# A helical minibinder against an Mth938-like domain

The starting design was a 94-residue helical minibinder that lay against the loops of its target, a bacterial Mth938-like domain-containing protein. All structures and binding changes described here were computed from modelled interfaces, not measured.

Target sequence: MIPRIEDYSFGRIVISGKTYTSDVKIILDRIVPNWWRREGHYLHPEDIEDILASEAEVLVVGTGAYGVMKIDPAVKEACAQRGMRLEAYKTAEAVKRFNALAEAGEKVAGAFHLTC

Starting design: HDEEEEERIRRKVDDLMEDFEYYIEHEELSEDSERVRVLRELLNALKRVAEGEDSEEALERAIARAERVMPDDGYAKAIVELAKELLERRRRRQ

Helix 1 supplied most of the interface. Its R8 and R11 rested on target N34 and W36, K12 hydrogen-bonded to target T21 and S22, and D19 to target H41 and T115. Further along, Y22 packed against target H41, V68 and C116, while Y23, H26 and E27 gathered around target Y66. From helix 4, Y75 reached target F10.

## 1. E18Y

E18, on helix 1, only grazed target G40 and H41. E18Y rendered the binder less potent in the prediction. No reliable pose emerged to explain the loss, and the starting design remained the current lead.

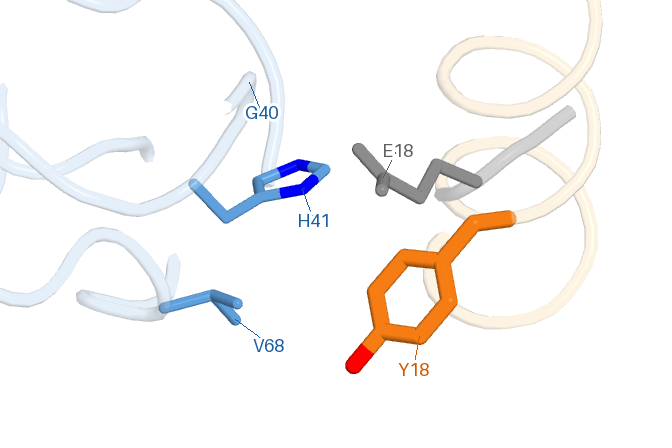
E18Y beside target G40, H41 and V68, with the old side chain gray, the new one orange and target residues blue. Only one of the repeated predictions is pictured each time, with dashes for its possible hydrogen bonds; a bond that most other predictions lack is treated as absent in the text.

## 2. Y23F+G74M

Y23 lay against target Y66, and G74, on helix 4, brushed target F10. Predicted binding after Y23F+G74M was about unchanged, and neither mutation was kept. In a shifted pose, F23 touched target Y66 and C116, and M74 reached target F10, A65 and Y66. R11 left target W36, so gains and losses may have cancelled.

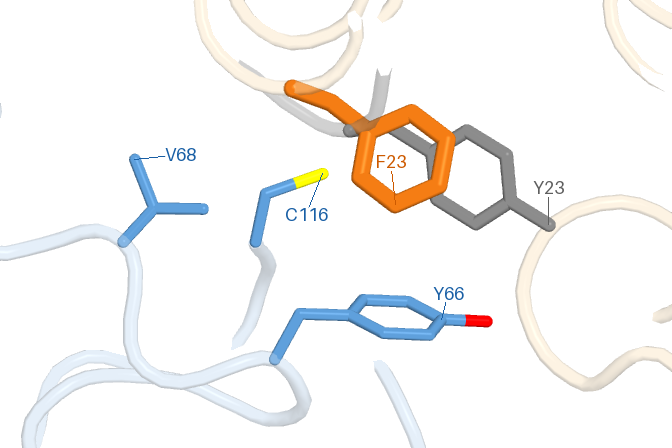
Y23F with target Y66, V68 and C116.

## 3. K12Y+G74K

K12 hydrogen-bonded to target T21 and S22, while G74 lay at the edge of target F10. The binder bearing K12Y+G74K was predicted to stick far worse than the current lead. It could not be placed with confidence. Losing the lysine's bonds or putting a long, charged side chain at 74 could each have contributed.

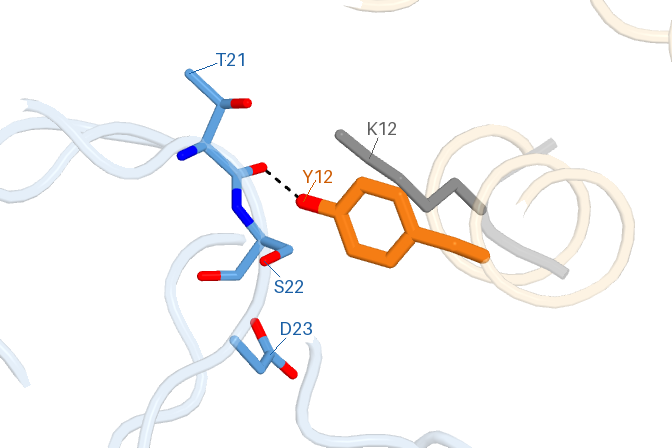
K12Y with target T21, S22 and D23.

## 4. E85L

E85, on helix 4, had no steady contact with the target. For E85L, the computed verdict was favorable, and the mutant became the current lead. L85 made no steady contact either. Leucine suits helices and may have steadied this one, but the interface offered no explanation.

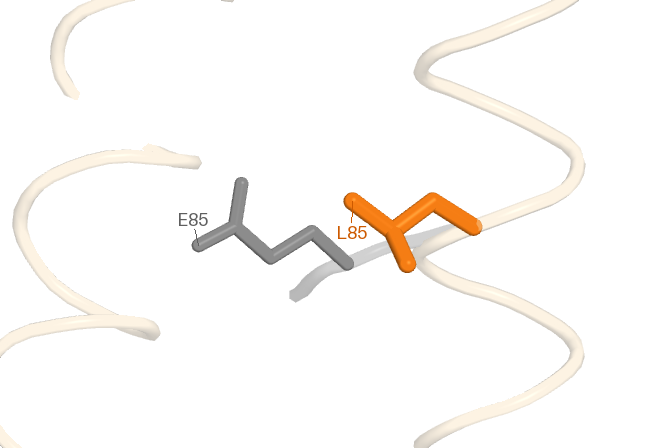
E85L, with no target residue close enough to show.

## 5. E67Q+Y75F

E67, on helix 3, made no lasting target contact, whereas Y75 packed against target F10. With E67Q+Y75F, predicted binding deteriorated sharply. The pair was dropped. With no dependable pose, removal of the charge could not be separated from removal of the hydroxyl.

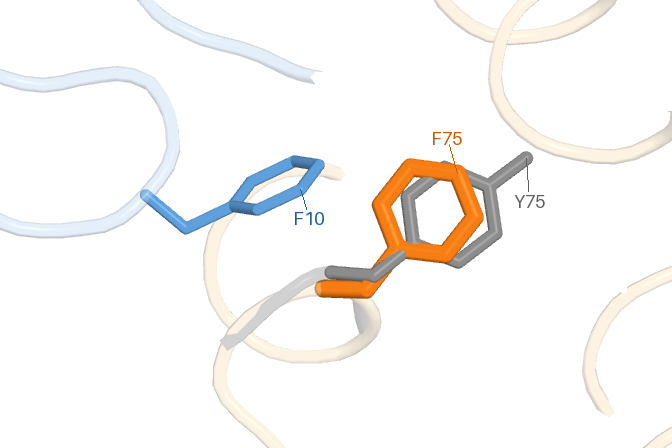
Y75F with target F10.

## 6. E18F+Y22I

E18 skimmed target H41, and Y22 spanned target H41, V68 and C116. E18F+Y22I left the binder less potent in the model and was set aside. F18 settled on target H41 and V68, and I22 on target Y66 and C116. The pose moved, bringing R8 and I9 onto target W36 but breaking the bond from K12 to target T21 and parting Y23 from target Y66. The new packing apparently did not repay those losses.

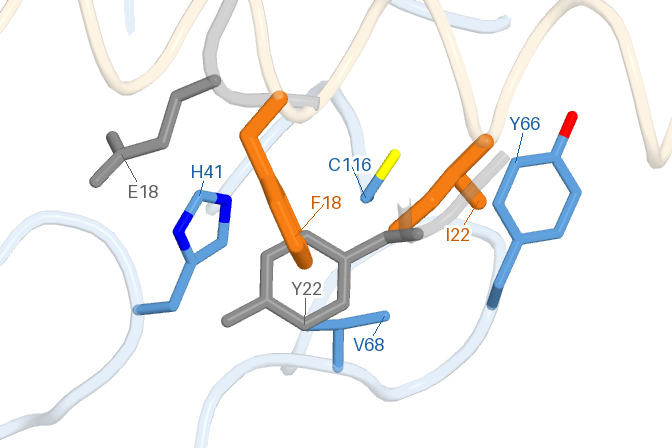
Y22I and E18F with target H41, Y66, V68 and C116.

## 7. K77L

K77, on helix 4, had no consistent target contact. Predicted binding after K77L was greatly reduced, so the lysine stayed. No trustworthy pose was found, and the earlier contacts did not account for the loss.

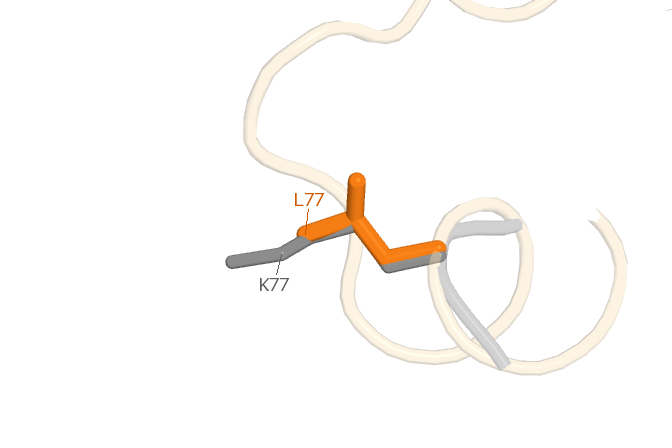
K77L, with no target residue close enough to show.

## 8. E18F

E18, in marginal contact with target H41, was now replaced alone. The E18F mutant was expected to bind less well than the current lead and was not retained. The ring again covered target H41 and V68, but as the pose shifted, K12 lost its bond to target T21, Y22 left target H41 and A78 left target F10. A locally good fit seemed to come at its neighbours' expense.

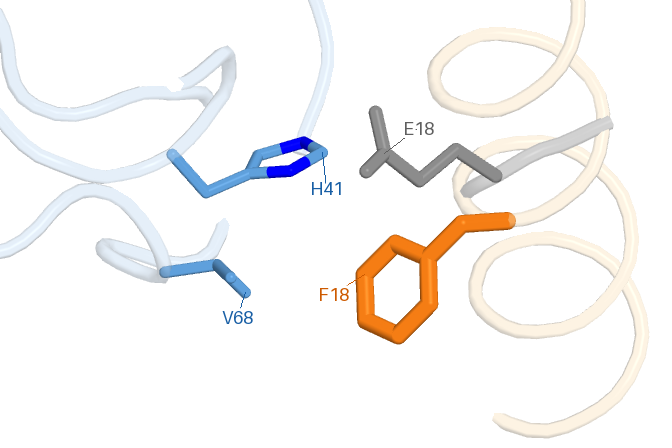
E18F with target H41 and V68.

## 9. E18F+Y75F

Here the light touch of E18 on target H41 and the packing of Y75 on target F10 were altered together. The predicted verdict on E18F+Y75F was favorable, making it the current lead. F18 packed on target H41 and V68, and F75 on target F10 and T115. The pose shifted with the same losses as in mutant 8, while R8, I9 and K12 engaged target W36.

Since E18F alone had fared worse, Y75F made the difference in this background. Shedding the hydroxyl may have let the ring sit closer to target T115. Mutant 5 had also carried Y75F, however, so its benefit appeared to depend on context.

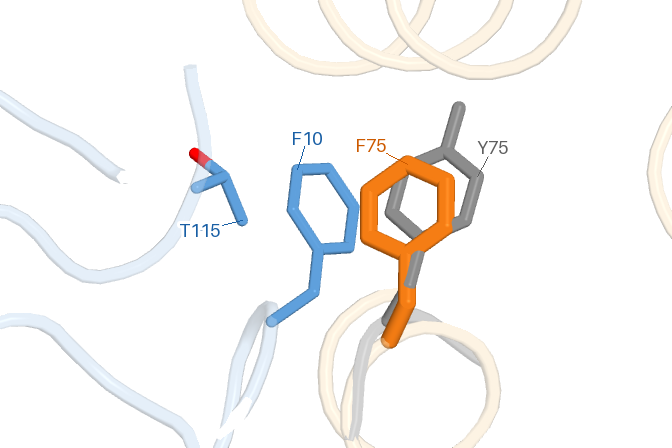
Y75F with target F10 and T115.

## 10. F18E+Y22I

F18 covered target H41 and V68, and Y22 now lay against target Y66, V68 and C116. With F18E+Y22I, modelled binding fell steeply, and both rings were kept. E18 held only target H41, and I22 only target V68 and C116. Removing two broad aromatic faces probably left this patch poorly covered, though their shares were unresolved.

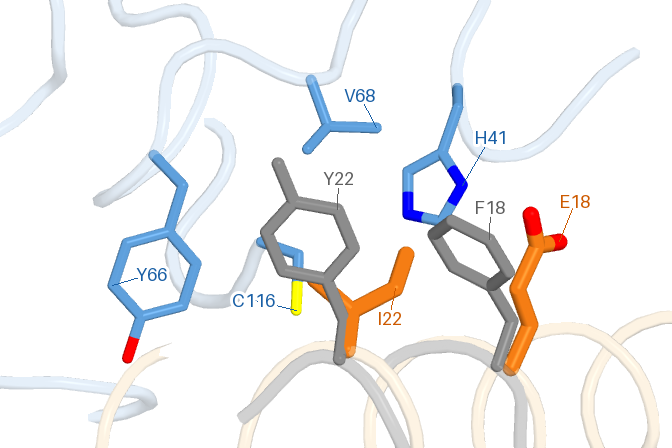
Y22I and F18E with target H41, Y66, V68 and C116.

## 11. R8V+D19E

R8 rested on target W36, while D19 hydrogen-bonded to target H41 and T115 and packed on T115 and C116. R8V+D19E rendered the binder far less potent in the prediction and was discarded. V8 still touched target W36, and E19 kept both bonding partners and added target H113. Yet I9 and L82 came off target W36, and A78 off target T21. The longer acid or the shorter valine may have unseated that end of the binder despite the added bond.

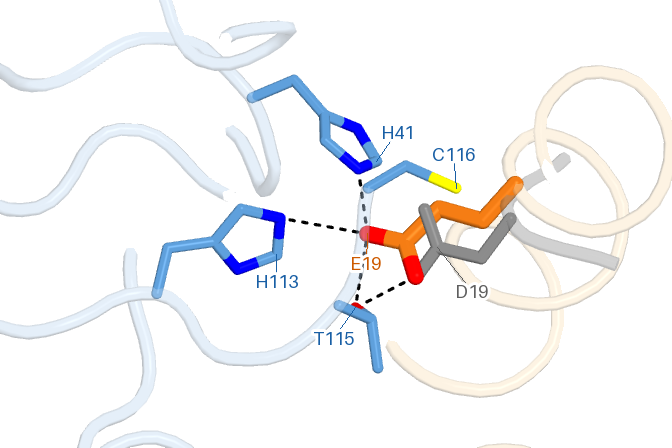
D19E with target H41, H113, T115 and C116.

## 12. G74Q+L82W

On helix 4, G74 grazed target G11, R12 and T21, and L82 packed against target W36. Computed binding after G74Q+L82W dropped heavily, leaving the current lead in place. There was no credible pose. Both mutations added bulk near the target, so crowding was plausible at either site.

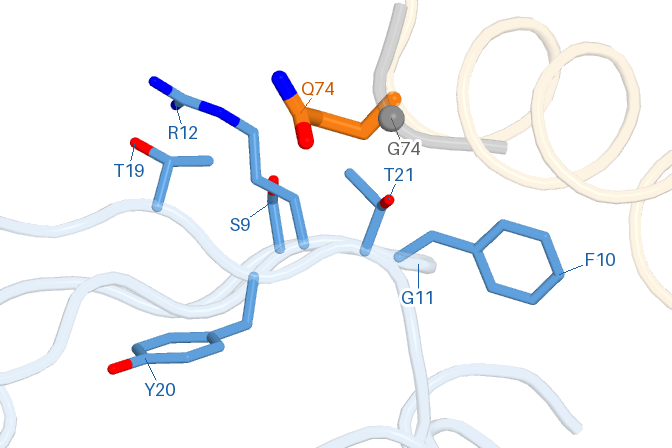
G74Q with target residues including F10, G11, R12 and T21.

## 13. L39Y+M70L

Neither L39, on helix 2, nor M70, in a loop, touched the target steadily. The binder bearing L39Y+M70L was predicted to stick better than the current lead and replaced it. The new residues also stayed off the target, and K12 lost contact with target W36. Better packing within the binder was a possible cause, but neither mutation could be singled out.

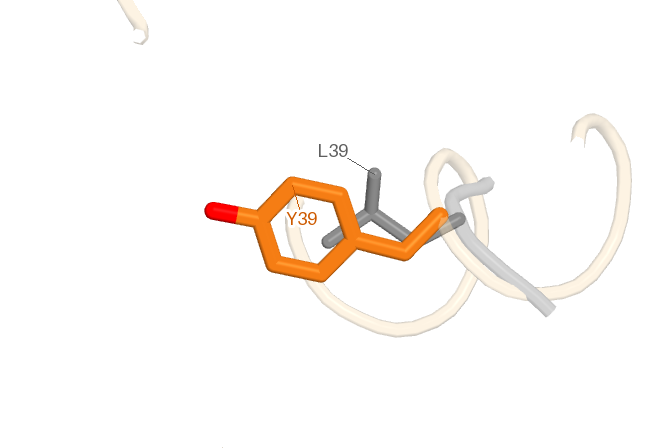
L39Y, with no target residue close enough to show.

## 14. R8W+Y23W

R8 lay on target W36, and Y23 bridged target F10 and Y66. For R8W+Y23W, the modelled verdict was strongly unfavorable, and the pair was rejected. No convincing pose remained. Tryptophan may have been too large at one or both of these already occupied sites.

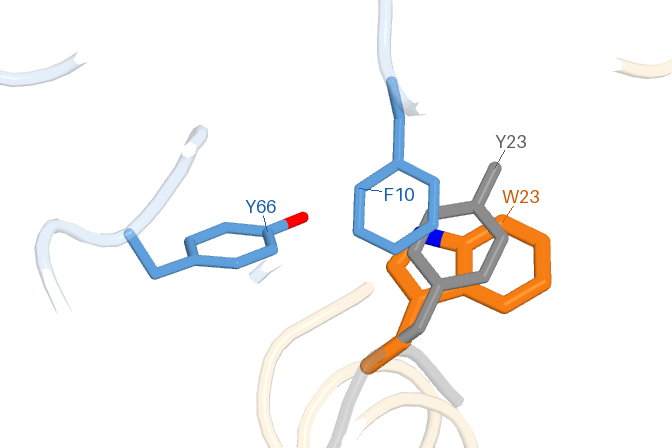
Y23W with target F10 and Y66.

## 15. E27Y+F75V

E27, on helix 1, hydrogen-bonded to target Y66, and F75 packed against target F10 and T115. With E27Y+F75V, predicted binding deteriorated greatly, and neither change went forward. The pose was uncertain, but the mutant had given up both a carboxylate acceptor and an aromatic ring, either of which might have mattered.

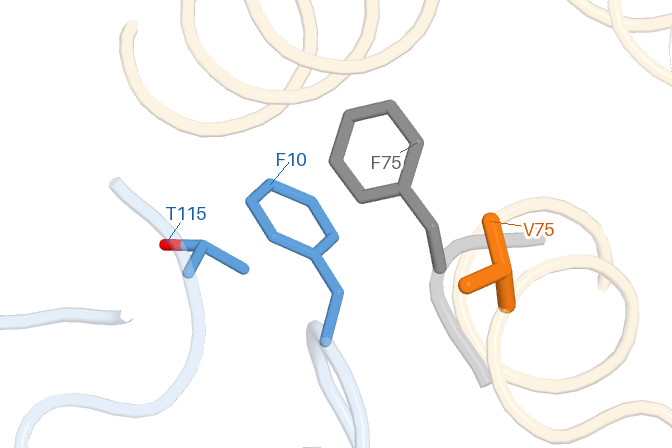
F75V with target F10 and T115.

## 16. I9K

I9, on helix 1, packed against target W36. I9K made the binder much less potent in the model, so isoleucine was retained. K9 had no steady target contact. A flexible, charged side chain was probably a poor substitute for a compact hydrophobic one against the indole ring.

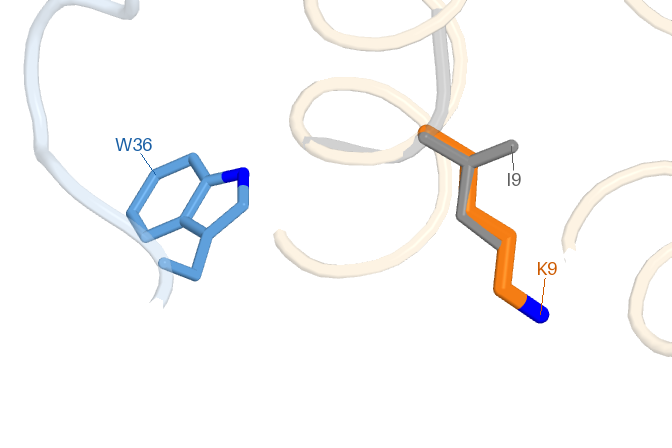
I9K with target W36.

## 17. F18R

F18 lay across target H41 and V68. Predicted binding after F18R was severely reduced, and F18 stayed. R18 only brushed target H41 and no longer packed on V68. This pose seemed to favor a nonpolar ring here, although mutants 1 and 8 had shown that a ring alone was not enough.

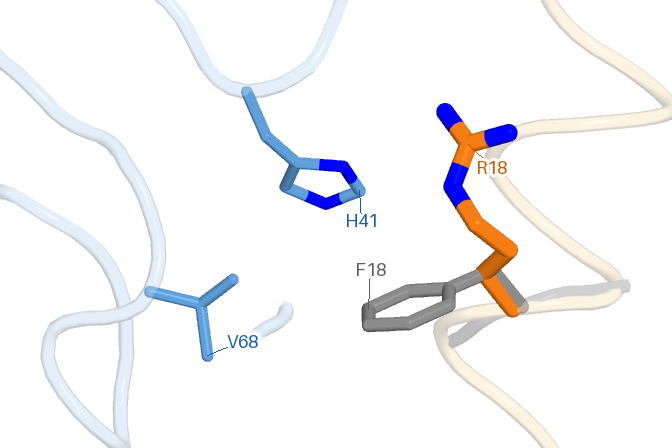
F18R with target H41 and V68.

## 18. A78G

A78, on helix 4, packed against target T21. The binder bearing A78G was predicted to stick better than the current lead and was carried forward. G78 made only glancing contact with target T21. Glycine usually weakens a helix, but losing the methyl may have let this one settle closer. Consistent with that, the resulting model had K77 packing on target T21 and E81 hydrogen-bonding to it.

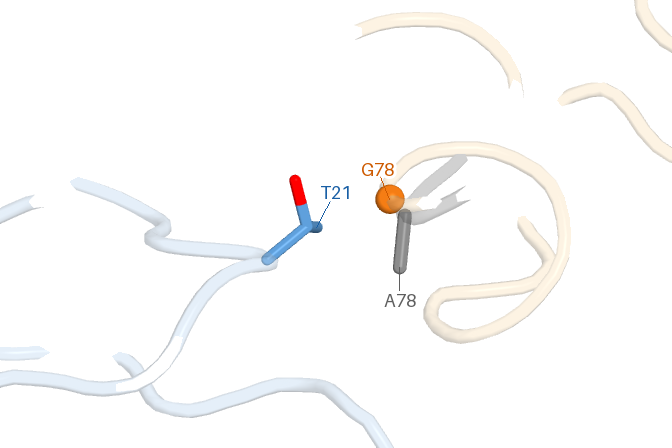
A78G with target T21.

## What this target wants from a binder

The best design combined E18F+L39Y+M70L+Y75F+A78G+E85L. Its interface was modelled with confidence, and it was predicted to bind far better than the starting design.

Final design: HDEEEEERIRRKVDDLMFDFEYYIEHEELSEDSERVRVYRELLNALKRVAEGEDSEEALERAIARAERVLPDDGFAKGIVELAKLLLERRRRRQ

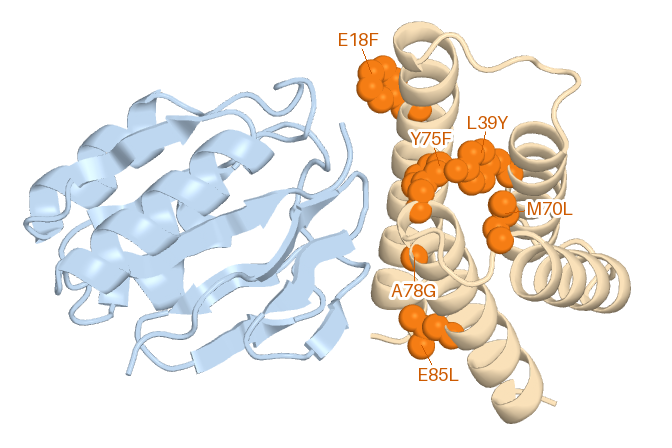
The final complex, with the target pale blue, the binder pale orange and side chains that differ from the start shown as orange spheres.

The predictions favored a band of aromatic binder residues: F18 on target H41 and V68, Y22 on target Y66, V68 and C116, Y23 on target F10 and Y66, and F75 on target F10 and T115. F18 and F75 were best taken as a pair. Among the rings, the short acid D19 bonded to target H41 and T115, while H26 and the acceptor E27 flanked target Y66.

Target W36 was best served by hydrocarbon packing from the binder's I9, L82, L85 and R8. Near target T21, the models preferred glycine at 78, with lysine at 77 and a hydrogen-bonding glutamate at 81. Away from the interface, they favored Y39 and L70 together.

The predictions argued against positive charge at binder positions 9 and 18, and against leucine at 77. Less certainly, because these came in pairs, they discouraged tryptophan at 8, 23 or 82, smaller side chains at 22 or 75, and a longer acid at 19. Added contacts were no guarantee of better predicted binding when they displaced others.